# Fitting a minibinder to a bacterial CENP-V/GFA domain

A phenylalanine on a strand near the end of the target chain offers its ring to two binder helices at once. It belongs to a bacterial CENP-V/GFA domain-containing protein, at a site that mixes hydrophobic strands with acidic loops.

Target sequence: MLYKGSCHCGKVAFEVEGELEGVVRCNCSICARKGALLWAVPHDKLTLVAWGDDLGRYTFGETKIAHRFCRTCGIHPFAEDTSEGGERSAYININCVIGPDPSTLSIFEFDGRAV

Starting minibinder, 91 residues: GGEPVDMQAVDVDSMSAKEMLDFIEKHFSDPEVQRRVKALKKLPFTKKMANYLRQILRYAQKLAKEEGVKGKLSARQNRIMANFLMMWPFQ

Predicted starting complex, target first:
Amino acid sequence: MLYKGSCHCGKVAFEVEGELEGVVRCNCSICARKGALLWAVPHDKLTLVAWGDDLGRYTFGETKIAHRFCRTCGIHPFAEDTSEGGERSAYININCVIGPDPSTLSIFEFDGRAV
Amino acid sequence: GGEPVDMQAVDVDSMSAKEMLDFIEKHFSDPEVQRRVKALKKLPFTKKMANYLRQILRYAQKLAKEEGVKGKLSARQNRIMANFLMMWPFQ
């Protein structure tokens, strides 16, 4: 199924092909602050359709994850694996996806602080 | 992969990281699951990895119970497992 989404102001917009299942709420520090509900997909299932100069990049710590955000409205629509080679993943903030109602989804409460 | 299993009979709390990866490889048929399991087997089997795998296997047991599945795991269970294995780099 094809899903469409964006940041709040629309300047960062994307499409995702897949089945919206396996949604995760992680309690790690950045996920808690974002309030994100994450949907992991193979990176080749994510297509950016608008971004320009508004697509920001934040990385920290030991992770190889880039958190992408809109520089205009501040919303974080997705994160992505920065590793080179191999299978890359994207992590979609489903609160930015048009259509789905999170209250109808099974959410895995992942304890990322215990990892 | 794809060998039948009764997920309710599995004692996940007693399994090592290696045992959990072997279990996933044996019972989940989805090619993405297989690729991710093989990648994880190339890494050190740490307490972090064991805690991670245990959480996703406990959730897989919950799903199997809710679906009433005994035998071969469903396409939905395989897809969810693939998505959860992709979360490993995310911390």

Every structure and binding outcome here is a computational estimate, with no measurement behind it. Each variant applies its swaps to the binder that is the running best at that point.

## 1. What does Val69Gln/Trp88Tyr/Phe90Met do to the starting design?

Predicted affinity rises, and this variant becomes the running best. Of the three positions, only 90, on helix 4, touches the target steadily. Methionine keeps the ring's contacts with target Ile65, His67 and Tyr91, trading Cys31 and Leu38 for Ala79. A flexible chain may fit better here, though no swap is tested alone.

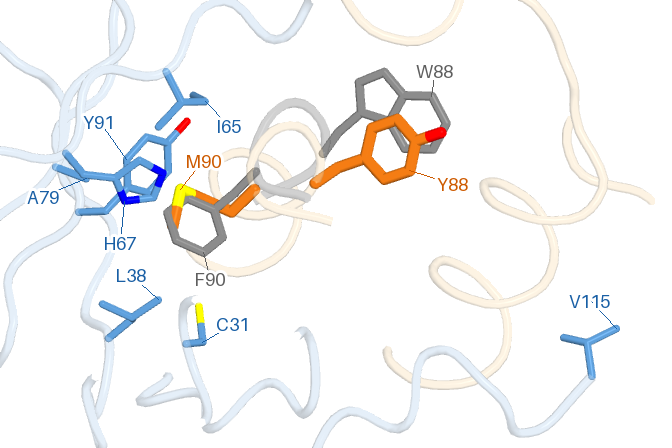
Phe90Met/Trp88Tyr, with old side chains gray, new ones orange, and target residues including Ile65, His67 and Tyr91 blue. Each close-up shows one of several predicted models, with close polar atoms joined by dashes; the text counts only contacts that most of the models share.

## 2. How does Gln55Tyr/Met87Tyr fare?

Predicted binding is weaker. On helix 3, Tyr55 reaches target Val115 but stops packing against Phe108 and Asp111. On helix 4, Tyr87 adds hydrogen bonds to the target backbone and loses Trp39. The rings may be too bulky for these spaces.

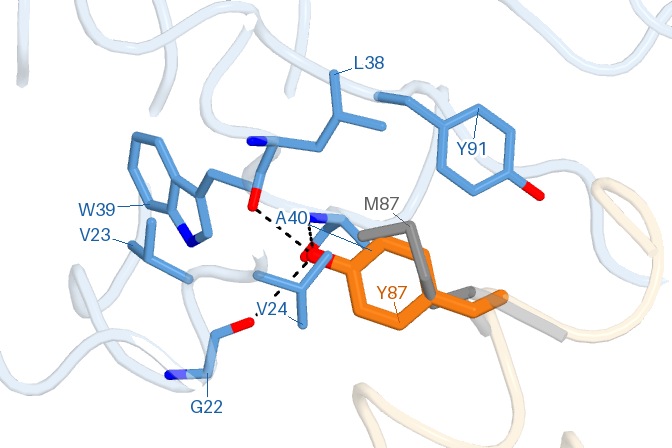
Met87Tyr among target Gly22, Val24, Leu38, Trp39 and Ala40.

## 3. What follows from Arg35Asn/Gln55Val?

Predicted affinity falls sharply. Asn35, on helix 2, still rests against target Glu87. Valine at 55, however, cannot make glutamine's hydrogen bond to the backbone of target Asp111 and also loses Phe108, making it the likelier cause.

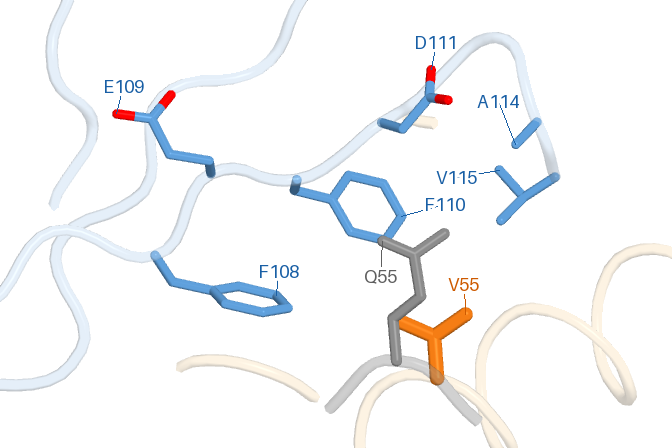
Gln55Val beside target Phe108, Phe110, Asp111 and Val115.

## 4. Where does Arg76Lys/Asn83Leu/Met86Phe lead?

It leads to much weaker predicted binding. Binder Lys76 loses the salt bridge to target Glu21, and Leu83 loses the hydrogen bond to that residue's backbone. Binder Phe86 leaves target Ala40, Val41 and Pro42, and the whole pose shifts. Any of these helix 4 changes could be responsible.

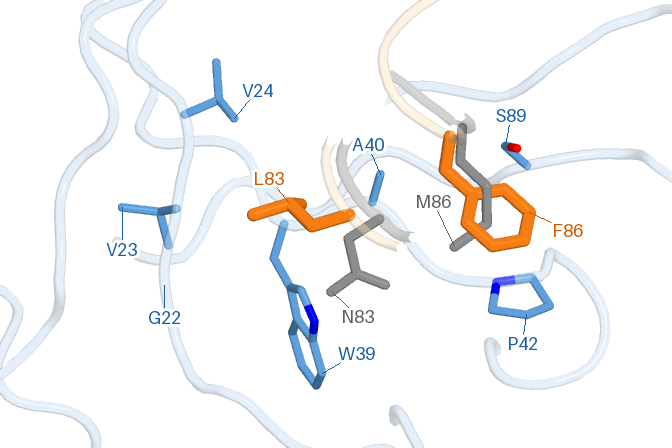
Asn83Leu/Met86Phe with target Val24, Ala40, Pro42 and Ser89.

## 5. What happens with Glu32Phe/Met87Gln?

Predicted affinity falls. Binder Phe32 removes a negative charge near target Glu87, but binder Arg36 loses its hydrogen bonds nearby. Binder Gln87 bonds to the target backbone while giving up Trp39 and Tyr91, suggesting that polar bonds poorly replace hydrophobic packing here.

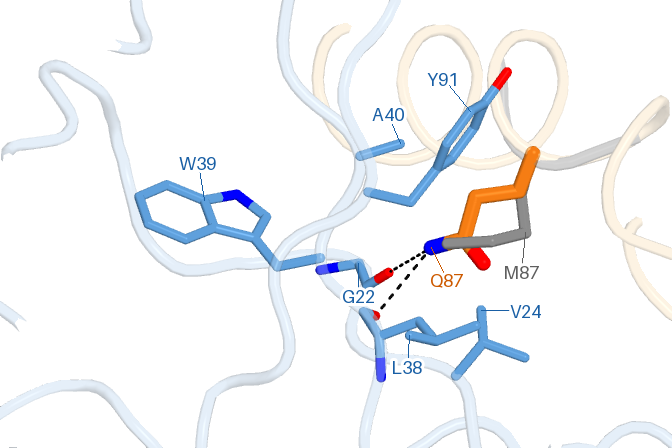
Met87Gln among target Gly22, Leu38, Trp39 and Tyr91.

## 6. How does Gln55Val/Arg79Asn/Pro89Met compare?

Predicted binding is far weaker. The binder cannot be placed reliably, so there are no new contacts to interpret. Before the swaps, binder Gln55 bonds to target Asp111, Arg79 leans on target Glu19, and Pro89 only grazes the surface. Gln55Val is again a suspect, though never isolated.

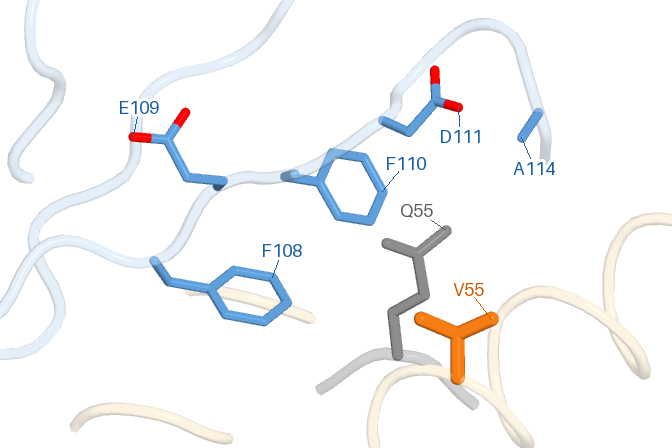
Gln55Val with target Phe108, Phe110 and Asp111.

## 7. What comes of Glu32Asp/Phe84Ala?

Predicted affinity drops steeply. Binder Asp32 withdraws from the like charge of target Glu87. On helix 4, alanine is too short to reach target Gly22, Val24 and Phe108 as the ring does, probably leaving a gap. Binder Met86 also loses its backbone hydrogen bond to target Tyr91.

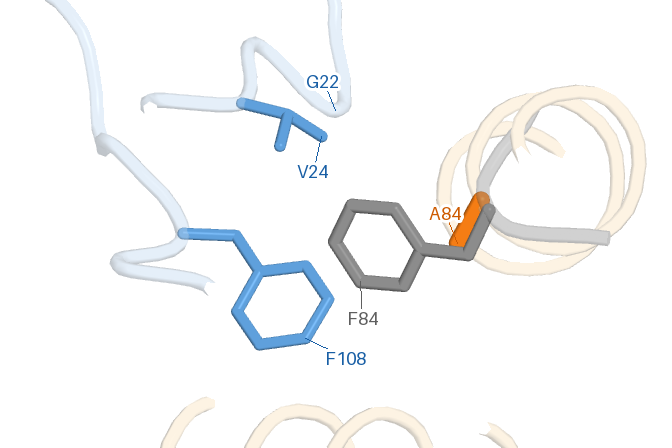
Phe84Ala opposite target Gly22, Val24 and Phe108.

## 8. Which way does Arg76Pro/Ile80Val move the design?

It moves toward weaker predicted binding. Proline gives up the salt bridge to target Glu21, while the shorter valine keeps Glu21 but loses Gly22. Both swaps plausibly loosen helix 4 from this target loop.

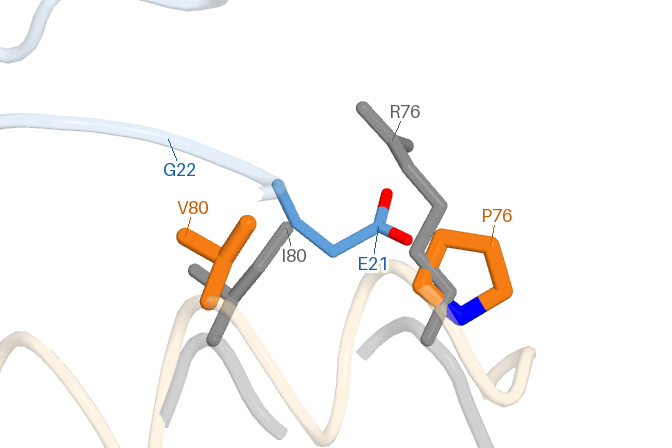
Arg76Pro/Ile80Val beside target Glu21 and Gly22.

## 9. What does Glu32Asp/Phe84Ile bring?

Predicted binding is stronger, giving a new running best. Binder Ile84 keeps contact with target Gly22 and Phe108, and binder Arg79 gains a salt bridge to target Glu19. Variant 7 also carries Asp32, so isoleucine versus alanine explains the difference between those two. The gain over the previous running best could come from either swap.

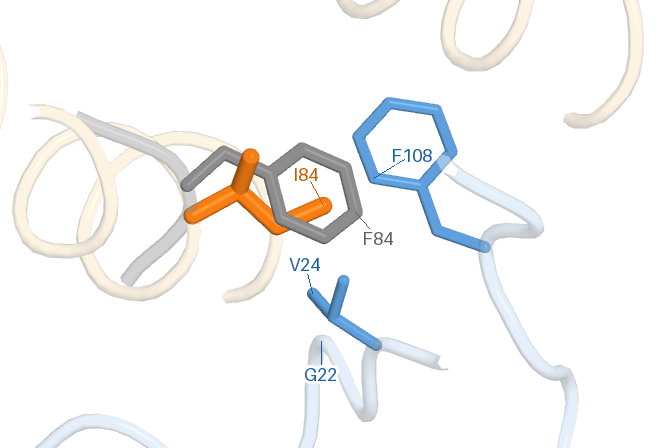
Phe84Ile opposite target Gly22, Val24 and Phe108.

## 10. How does Tyr52Phe/Tyr88Trp turn out?

Predicted affinity rises, and both swaps carry forward. On helix 3, Phe52 lies against target Phe110 just as tyrosine does, so the hydroxyl seems dispensable. Binder position 88 returns to tryptophan, still without a lasting target contact. The contacts do not explain the gain.

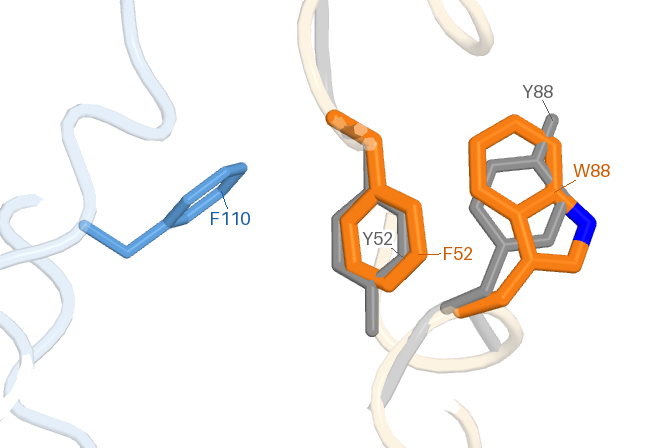
Tyr52Phe/Tyr88Trp with target Phe110.

## 11. What is the effect of Met86Ile/Gln91Gly?

Predicted binding weakens greatly. Binder Ile86 retains target Ala40 and Val41 but loses Pro42 and Ser89, perhaps because a branched chain lacks methionine's reach. Glycine at the binder's end also gives up most contact with target Phe110, so the cost may be shared.

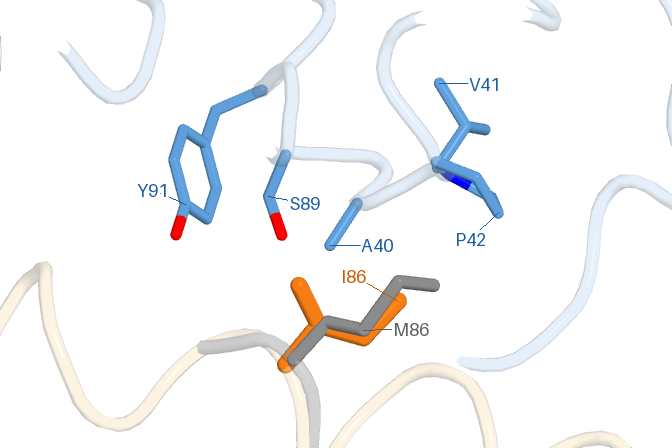
Met86Ile among target Ala40, Val41, Pro42, Ser89 and Tyr91.

## 12. Where does Lys47Glu/Leu63Gln leave things?

Predicted affinity is about unchanged, and the running best stays. Both swaps sit on helix 3, where position 47 has no steady partner either way. Binder Gln63 gains a hydrogen bond to target Ser106, possibly offset by packing lost at binder Asn51 and Ile80.

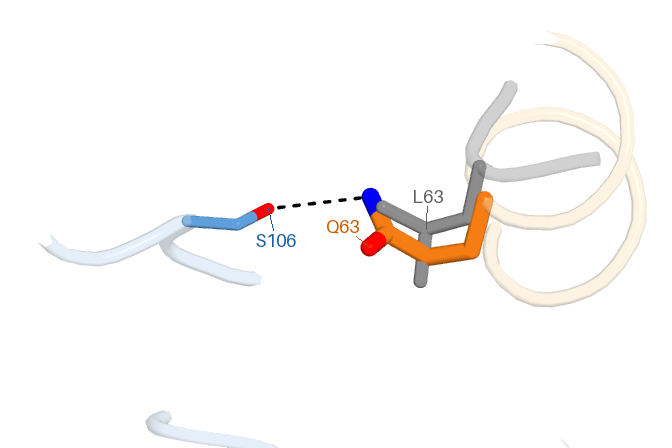
Leu63Gln beside target Ser106.

## 13. What results from Arg35Glu/Tyr59Arg/Arg76Met?

Predicted affinity falls a long way. Binder Glu35 turns a salt bridge with target Glu87 into a meeting of like charges, and Met76 abandons target Glu21. On helix 3, Arg59 trades packing against target Ile107 for a bond to its backbone. Poorer charge matching is a likely contributor.

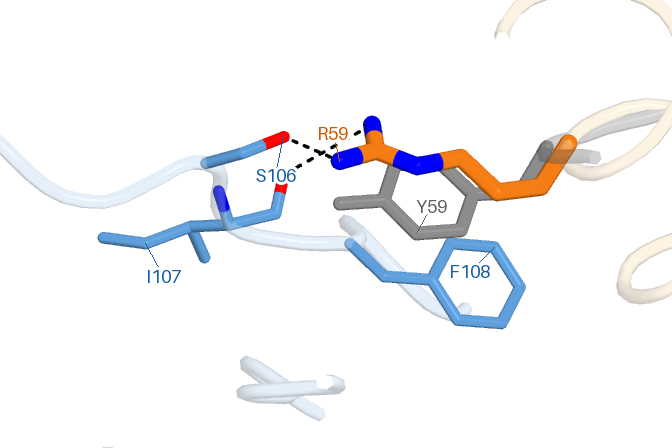
Tyr59Arg alongside target Ser106, Ile107 and Phe108.

## 14. How does the design respond to Arg35Ile/Leu63Val?

Predicted binding holds about level, and neither swap is kept. Binder Ile35 loses the salt bridge to target Glu87, and Val63 loses a faint touch on target Ser106. That bridge appears dispensable, so its loss alone probably does not explain variant 13.

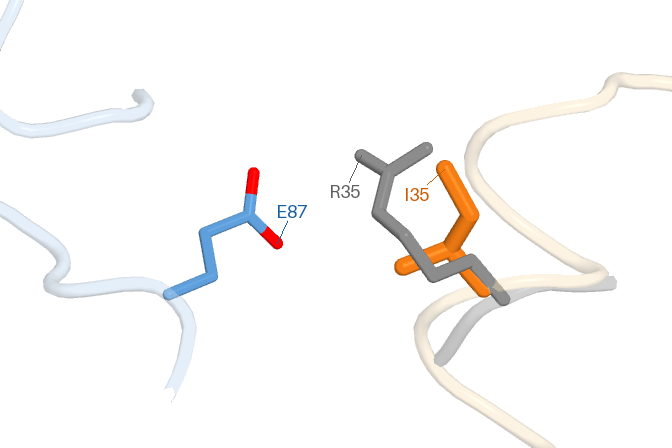
Arg35Ile with target Glu87.

## 15. What about Tyr59Arg/Ile80Phe/Ile84Glu?

This variant has weaker predicted binding. Binder Arg59 again stops packing against target Ile107, and Phe80 exchanges target Glu21 for Phe108. Binder Glu84 keeps isoleucine's partners, target Gly22 and Phe108, but a charge is probably costly against that nonpolar patch.

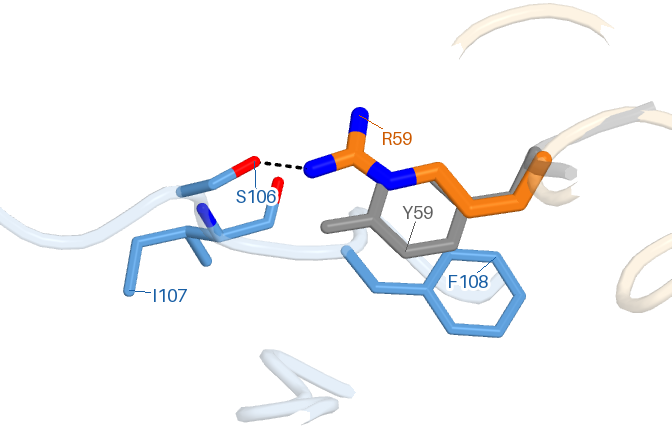
Tyr59Arg near target Ser106, Ile107 and Phe108.

## 16. What does Leu63Ala/Ile84Met change?

Predicted affinity falls markedly. Binder Met84 adds target Val24 to its contacts, and Ala63 loses only a glancing touch. Meanwhile, binder Gln55 and Ile56 both leave target Phe108. Helix 3 may be unsettled, though the swapped residues' own contacts do not explain so large a fall.

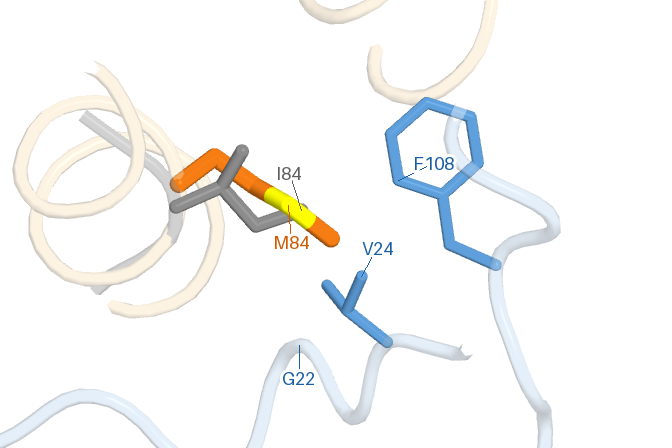
Ile84Met opposite target Gly22, Val24 and Phe108.

## 17. How does Tyr59Phe/Asn83Gly/Met90Leu perform?

Predicted binding is weaker. Binder Phe59 lacks the hydroxyl that bonds to target Ser106, and Gly83 loses the bonds to the backbone of target Glu19 and Glu21. Binder Leu90 leaves target Ile65 and Tyr91. New hydrogen bonds elsewhere apparently fail to compensate.

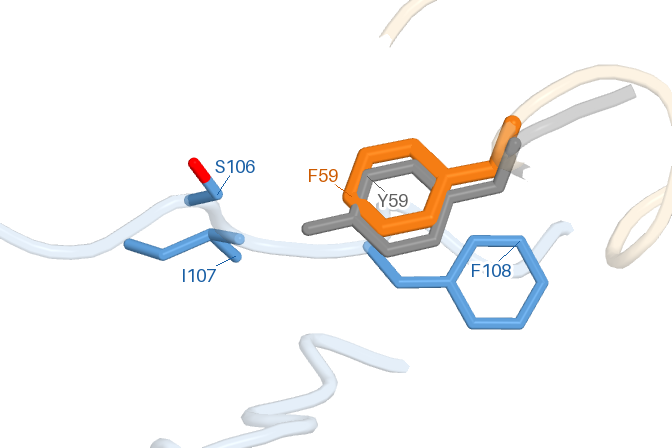
Tyr59Phe alongside target Ser106, Ile107 and Phe108.

## What this target wants from a binder

The overall best is variant 10, which differs from the start by Glu32Asp/Tyr52Phe/Val69Gln/Phe84Ile/Phe90Met. Its predicted binding is far stronger than the starting design's, and its interface is modelled with confidence.

Final sequence: GGEPVDMQAVDVDSMSAKEMLDFIEKHFSDPDVQRRVKALKKLPFTKKMANFLRQILRYAQKLAKEEGQKGKLSARQNRIMANILMMWPMQ

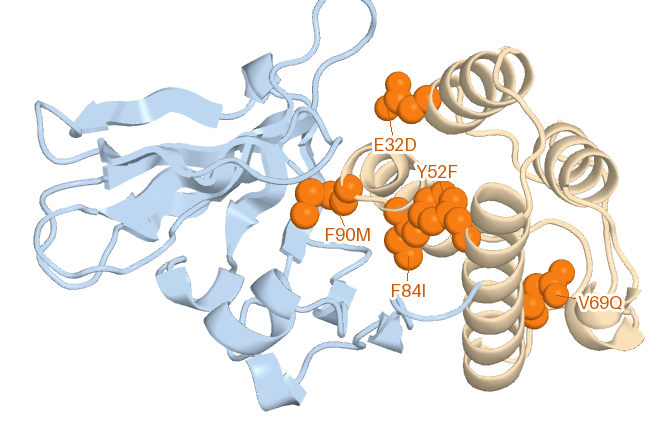
The final complex, with the target pale blue, the binder pale orange, and side chains that differ from the start as orange spheres.

The predictions favor a closely fitted hydrophobic face on helix 4. Isoleucine at 84 meets target Gly22 and Phe108, while methionines at 86, 87 and 90 cover the surface around target Ala40 and Tyr91. Beside them, binder Arg76, Arg79, Ile80 and Asn83 meet the target's Glu19 to Gly22 loop with positive charge, packing and hydrogen bonds.

On helix 3, they favor phenylalanine at 52 against target Phe110, glutamine at 55 bonding to the backbone of target Asp111, and tyrosine at 59 spanning target Ser106 to Phe108. Binder positions 35, 47 and 63 look more tolerant, although an acid at 35 is suspect.

Because the swaps come in groups, most cautions are inferences. The clearest is against alanine at 84. The predictions also discourage methionine or glutamate there, polar groups at 87, rings or branching at 86, and giving up Arg76 or the amides at 55 and 83.